Target: GTP-dependent dephospho-CoA kinase from Nitrososphaerota.

Target sequence: MASCPFDEDIVFGEEDKEKVRRPLGRLFEGRPPETTEKLAKHIMEIGPRMLIVVGDFSAKELRNVGIRADLYVVDGMVERHASGNFVEADALRIATENPAGTVSRKAVVALKQAISSGKRAVVYVKGEEDLLTLPAILLAPLNSIVVYGQPGVGAVSVEVTEEKKREVCGILVSVRAKRKGRTE

Starting minibinder sequence: MKFKIISLEKYIDKDGNINYLYILDALEPDEDGKERIEVVMVRGKSEKEALEKLKEEFKSKGYEVVEN

The two are predicted to dock like this:
């Protein structure tokens, strides 16, 4: 039995970030548009149960090649909604906060709400959205794809399997337990 | 504290073992007024056995899993 409680914010220190430095899934190395086109082909060939895209750049690139996600996790909240052009039309919109280097409880709740809604959704994150890839993998239905960018390298496609959920759970529990054990 | 199951997925792993993926939500907010979510993966030969294991684990933590 593996259990992943989200009963507190999970704060990654520098040593913890090594646990997520390597790609969590298949790496599509290179520069857009070539990497985006290969990624889009891969997504279409798999036909995922749910497509989740984390990060503004990845979200924009996939939309430019005609791939629409079921859930976008972006930091567009800080841009203010002056034009509405940065908003996915007719999508459920959820605002949340996620401090840098953190997986916050509030952000995890927002992800659960979006995933459980049965609707296309955008989660707008004040702060940094990159570590939210981890709870997105845990909460997504099996056979989903989670896409995120790896700066300076390319884009990563994570097929959501039980093995990947167990791997991510182990990372989060390890970071959580280390903080509790050191301070208490 | 009481939790309800909001998602259940059965799957067969690559070794042929049956597993159950639960997402649970607390029925009342914690002391910060926030929802509490748990993701639990349980090996069991049946849904009944997996649910019994889940309930036993939660009980050992002082929690209760509520059925709908």
């Amino acid at each position: 039995m593996a259990s992943c409680p989200f009963d507190e914010d999970i704060v990654f220190g520098e040593e913890d970030k090594e646990k997520v430095r390597r790609p969590l899934g298949r790496l599509f190395e290179g520069r857009p548009p070539e990497t985006t086109e290969k990624l889009a082909k891969h997504i279409m060939e798999i036909g995922p149960r749910m497509l989740i895209v984390v990060g503004d750049f990845s979200a924009k690139e996939l939309r430019n090649v005609g791939i629409r996600a079921d859930l976008y996790v972006v930091d567009g909240m800080v841009e203010r909604h002056a034009s509405g052009n940065f908003v996915e039309a007719d999508a459920l919109r959820i605002a949340t906060e996620n401090p840098a280097g953190t997986v916050s409880r509030k952000a995890v709740v927002a992800l659960k709400q979006a995933i459980s809604s049965g609707k296309r959704a955008v989660v707008y994150v004040k702060g940094e959205e990159d570590l939210l890839t981890l709870p997105a993998i845990l909460l997504a239905p099996l056979n989903s794809i989670v896409v995120y960018g790896q700066p300076g390298v390319g884009a990563v496609s994570v097929e959501v399997t039980e093995e990947k959920k167990r791997e991510v759970c182990g990372i989060l529990v390890s970071v959580r337990a280390k903080r509790k054990g050191r301070t208490e | 504290m009481k939790f309800k199951i909001i998602s259940l997925e059965k799957y067969i792993d690559k070794d042929g073992n049956i597993n159950y993926l639960y997402i649970l939500d607390a029925l009342e907010p914690d002391e910060d007024g926030k929802e509490r979510i748990e993701v639990v993966m349980v090996r069991g030969k049946s849904e009944k056995e997996a649910l019994e294991k889940l309930k036993e684990e939660f009980k050992s933590k002082g929690y209760e899993v509520v059925e709908n």

Every structure and outcome described here was computed, and none was measured.

## Step 1: Position 9

Changing E to F at position 9, on the binder's first strand, gave a far poorer predicted binder. E9 had formed a salt bridge with target R49, lain against target P141 and L142, and hydrogen-bonded to the L142 backbone. Phenylalanine can supply neither polar interaction, which may explain why the variant could not be placed reliably on the target. The starting design remained the baseline.

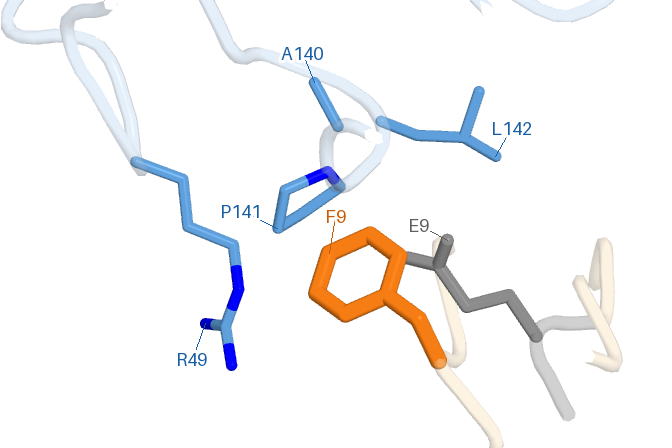
E to F at binder position 9, with the old side chain in gray, the new one in orange, and target R49, A140, P141 and L142 in blue. Only one of the repeated predictions is pictured each time, with dashes for its possible hydrogen bonds; the discussion ignores those that don't recur across predictions.

## Step 2: Position 34

The loop edit K to G at position 34 outperformed the baseline in silico and was carried forward. Both residues only grazed target R105. Elsewhere, binder N19 gained contact with target E162, and binder L21 with target L142 and E162. Removing a positive charge near an arginine, or giving the loop more freedom, may have let the binder settle more closely.

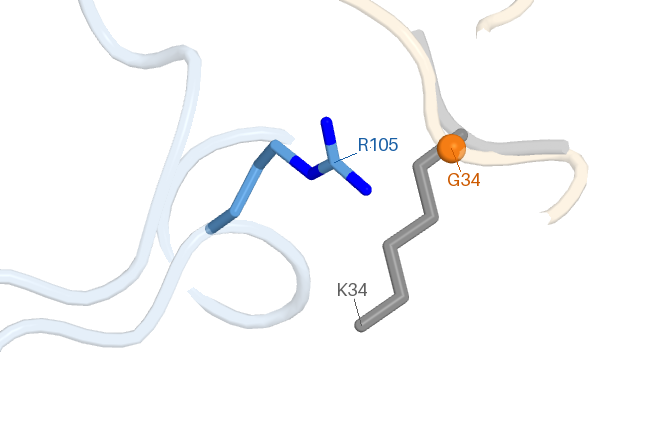
K to G at binder position 34, beside target R105.

## Step 3: Position 30

With D to E at position 30, the design underperformed in silico, and the edit was dropped. In the binder's loop, D30 had made a salt bridge with target R105, whereas E30 hardly met that residue. Binder L21 also lost its contact with target E162. Since the charge was unchanged, the extra methylene probably put the carboxylate in a less useful place.

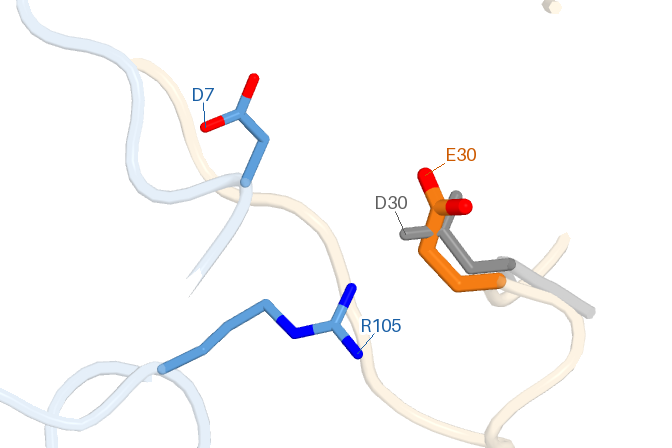
D to E at binder position 30, with target D7 and R105.

## Step 4: Position 15

A better predicted binder came from D to K at position 15, and it became the baseline. This loop position had no lasting contact with the target before or after the edit. The charge reversal might have acted at longer range, but the contacts did not explain the gain.

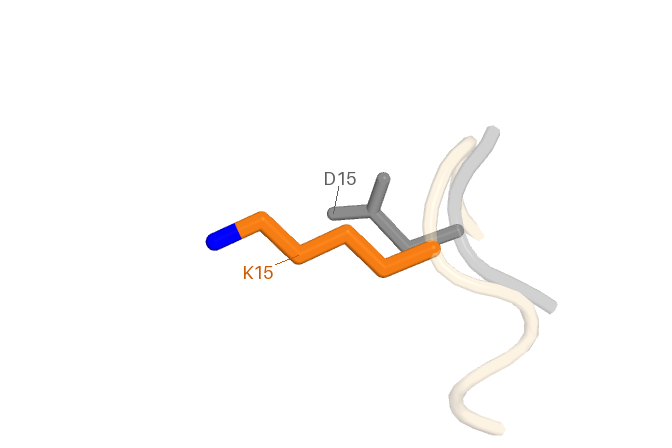
D to K at binder position 15, with no target residue near enough to show.

## Step 5: Position 30

D to E at position 30, now made with K15 in place, again yielded a poorer predicted binder. E30 rested against target R105 this time but still did not reproduce the salt bridge of D30. Binder L21 again parted from target E162, and a salt bridge gained between binder E35 and target K112 apparently did not compensate. The shorter aspartate stayed.

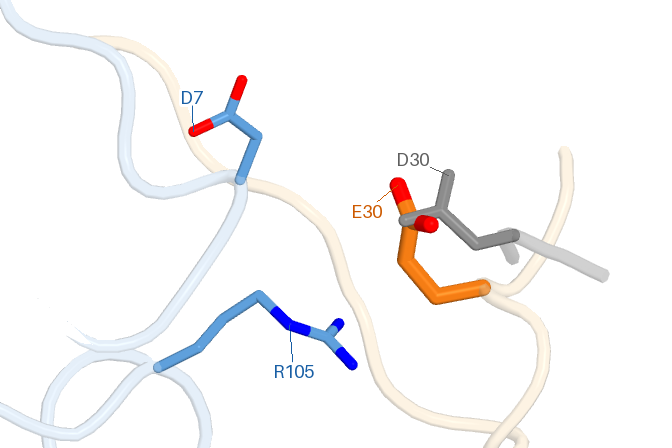
D to E at binder position 30, shown near target D7 and R105.

## Step 6: Position 31

The edit E to P at position 31 underperformed the baseline in silico and was set aside. Neither residue engaged the target steadily from this loop, so the contacts offered no explanation. Proline restricts the backbone and removes a charge here, either of which might have mattered in this particular baseline.

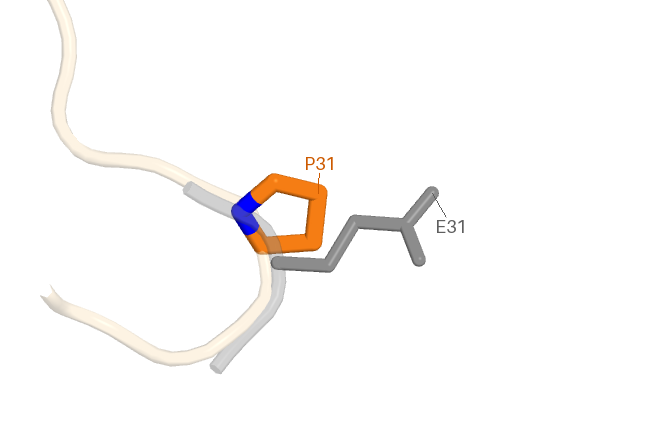
E to P at binder position 31, with no target residue within drawing range.

## Step 7: Position 37

I to Y at position 37, on the third strand, made the design a much poorer predicted binder. I37 had paired its backbone with that of target F6 while its side chain nestled against V108, V109 and K112 on a target helix. With tyrosine, no dependable binding arrangement emerged. This largely nonpolar patch probably suited a compact branched side chain and lacked room for a phenol ring. I37 was retained.

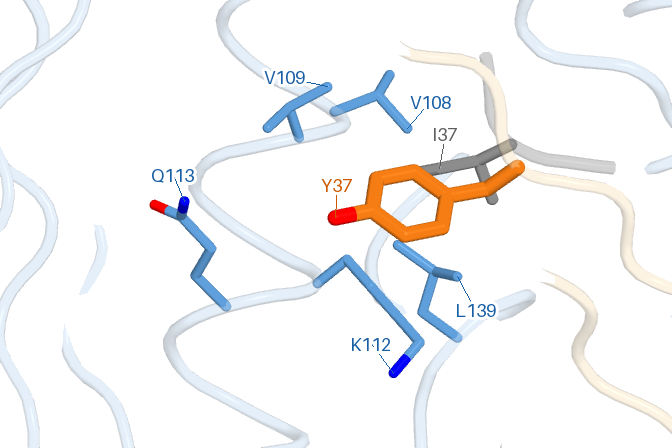
I to Y at binder position 37, among target V108, V109, K112, Q113 and L139.

## Step 8: Position 39

Further along that strand, V to M at position 39 underperformed by a wide margin in silico and was not kept. Like valine, methionine made a backbone hydrogen bond with target C4 and touched target L138, and it also reached target K165. However, binder N19 lost contact with target E162, and binder L21 with target L142 and E162. The longer side chain may have wedged the second strand away, undoing the packing that had appeared in step 2.

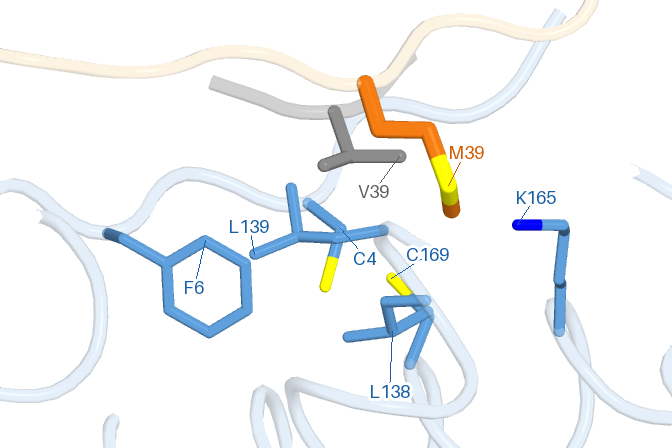
V to M at binder position 39, surrounded by target C4, F6, L138, L139, K165 and C169.

## Step 9: Position 2

K to R at position 2 left the design about level with the baseline in silico. This first-strand position kept its positive charge and had no sustained target contact with either side chain, consistent with the neutral result. The baseline kept K2.

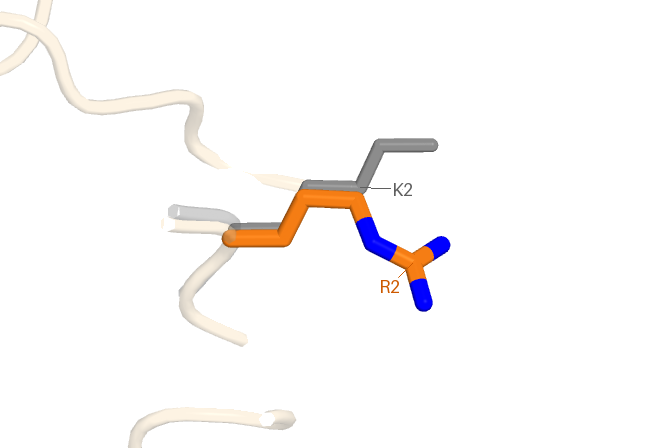
K to R at binder position 2, with no target residue close enough to appear.

## Step 10: Position 26

On the second strand, A to S at position 26 produced a better predicted binder and was adopted. Neither residue held a contact with the target, though binder E35 gained a salt bridge with target K112. Serine may have subtly adjusted the loop that follows. The same bridge had appeared in the poorer variant of step 5, however, so it was at best a partial explanation.

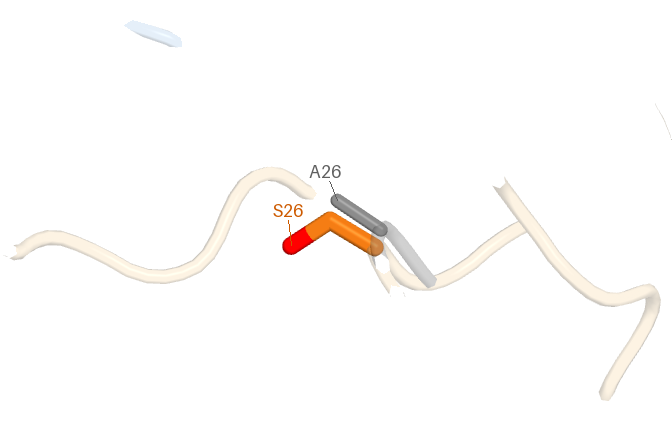
A to S at binder position 26, too far from the target for any of its residues to be drawn.

## Step 11: Position 31

Repeated on the baseline carrying S26, E to P at position 31 made little difference in silico and was not carried forward. The position still lacked steady target contact. Packing appeared between binder D25 and target K112, binder D30 and target R105, and binder I37 and target F6. Meanwhile, hydrogen bonds from binder N19 to target R166 and from the binder E35 backbone to target R105 were lost. These shifts may have cancelled out, and the contrast with step 6 suggested that proline's effect depended on the surrounding sequence.

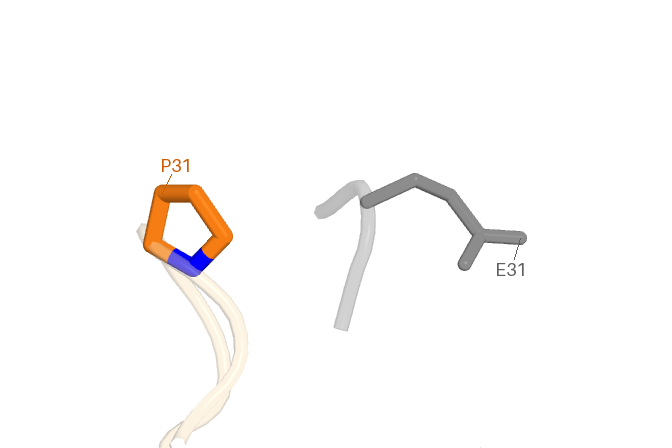
E to P at binder position 31, with the old binder overlaid on the new pose and no target residue near enough to draw.

## Step 12: Position 9

The design with E to M at position 9 underperformed heavily in silico, so E9 stayed. No trustworthy placement on the target was found. Methionine is flexible and close to glutamate in size, but it cannot replace the salt bridge to target R49 and is a weak partner for the target L142 backbone. Together with step 1, this suggested that nonpolar contact with target P141 and L142 was not enough.

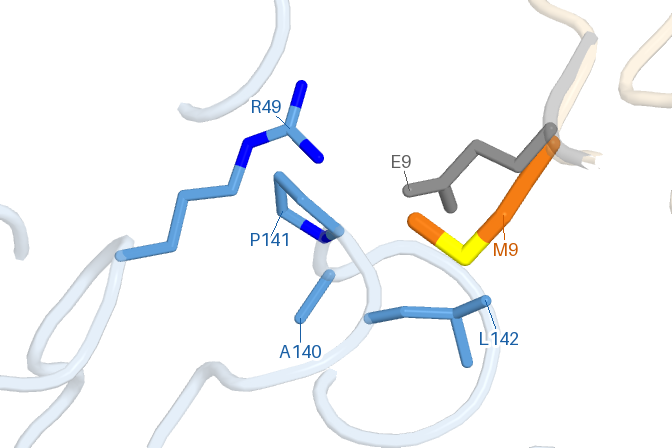
E to M at binder position 9, with the variant superimposed on the earlier design's pose beside target R49, A140, P141 and L142.

## Step 13: Position 41

A far poorer predicted binder resulted from M to K at position 41, and the edit was discarded. On the third strand, M41 had shared a backbone hydrogen bond with target A2 and fitted against target A2, K165, R166 and C169. The lysine variant had no reliable modelled position on the target. It probably suffered from bringing a positive charge into a close-packed site next to two basic residues.

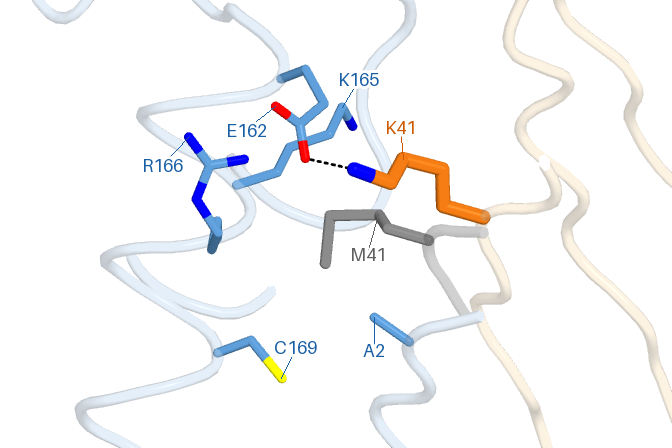
M to K at binder position 41, with target A2, E162, K165, R166 and C169.

## Step 14: Position 36

R to M at position 36, on the third strand, performed much like the baseline in silico and was not adopted. R36 had leaned on target D7 while sitting near the like charge of target R105. Methionine preserved the D7 contact and removed that repulsion. Any relief may have been small, or offset by the loss of attraction to the aspartate.

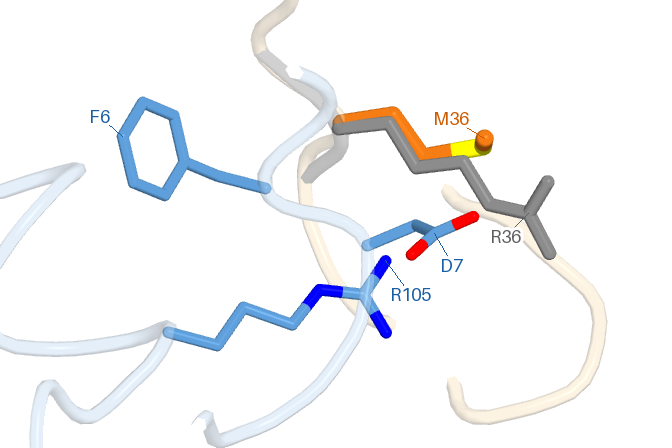
R to M at binder position 36, near target F6, D7 and R105.

## Step 15: Position 41

M to L at position 41 gave neither a better nor a poorer predicted binder, and M41 remained. Leucine maintained the backbone hydrogen bond with target A2 and the contact with target R166, while trading packing against target A2, K165 and C169 for target E162. Set beside step 13, this implied that nonpolar character mattered more here than exact shape.

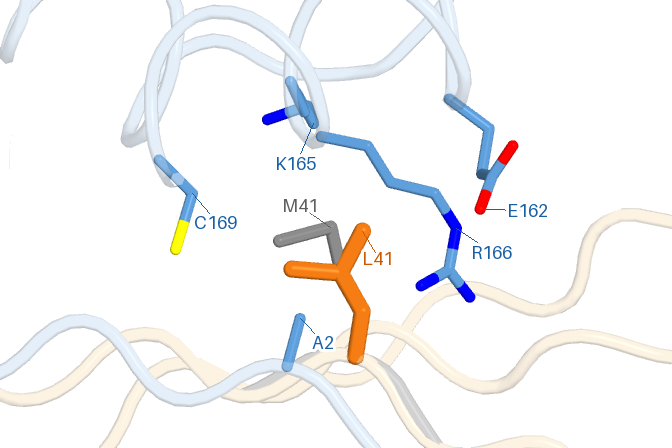
M to L at binder position 41, alongside target A2, E162, K165, R166 and C169.

## The resulting design

The best design combined K to G at position 34, D to K at position 15 and A to S at position 26. It was a far better predicted binder than the starting design, and its interface was modelled with confidence. In that model, the backbone of binder G34 hydrogen-bonded to target R105.

Final sequence: MKFKIISLEKYIDKKGNINYLYILDSLEPDEDGGERIEVVMVRGKSEKEALEKLKEEFKSKGYEVVEN

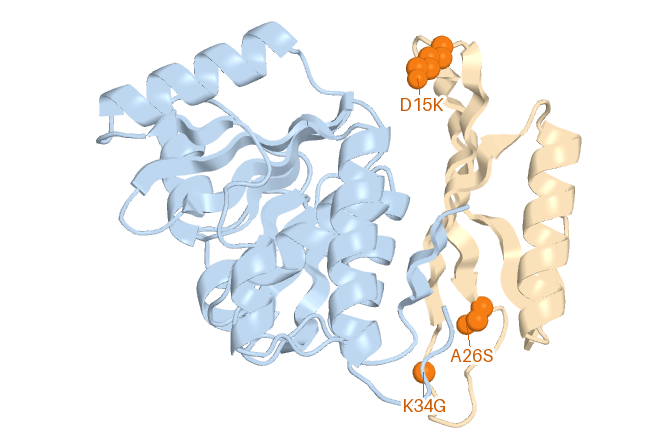
The final complex, with the target in pale blue, the binder in pale orange and the side chains that differ from the start as orange spheres.

## What the predictions favored

The predictions favored a binder strand paired with the target's N-terminal strand, through backbone hydrogen bonds from binder positions 37, 39 and 41 to target F6, C4 and A2. The preferred side chains there were nonpolar and closely sized: isoleucine at 37, valine at 39, and methionine or leucine at 41. Around this core, the models favored glutamate at binder position 9 for target R49 and the L142 backbone, and aspartate at binder position 30 for target R105. Packing of binder N19 and L21 against target E162 also tended to accompany better results.

The edits to avoid, by these predictions, were nonpolar replacements for E9, a longer acid at 30, bulkier residues at 37 or 39, and a positive charge at 41. Proline at 31 offered no benefit. The predicted gains all came from outside the core, with glycine at 34, lysine at 15 and serine at 26, while the main contacting side chains were left intact.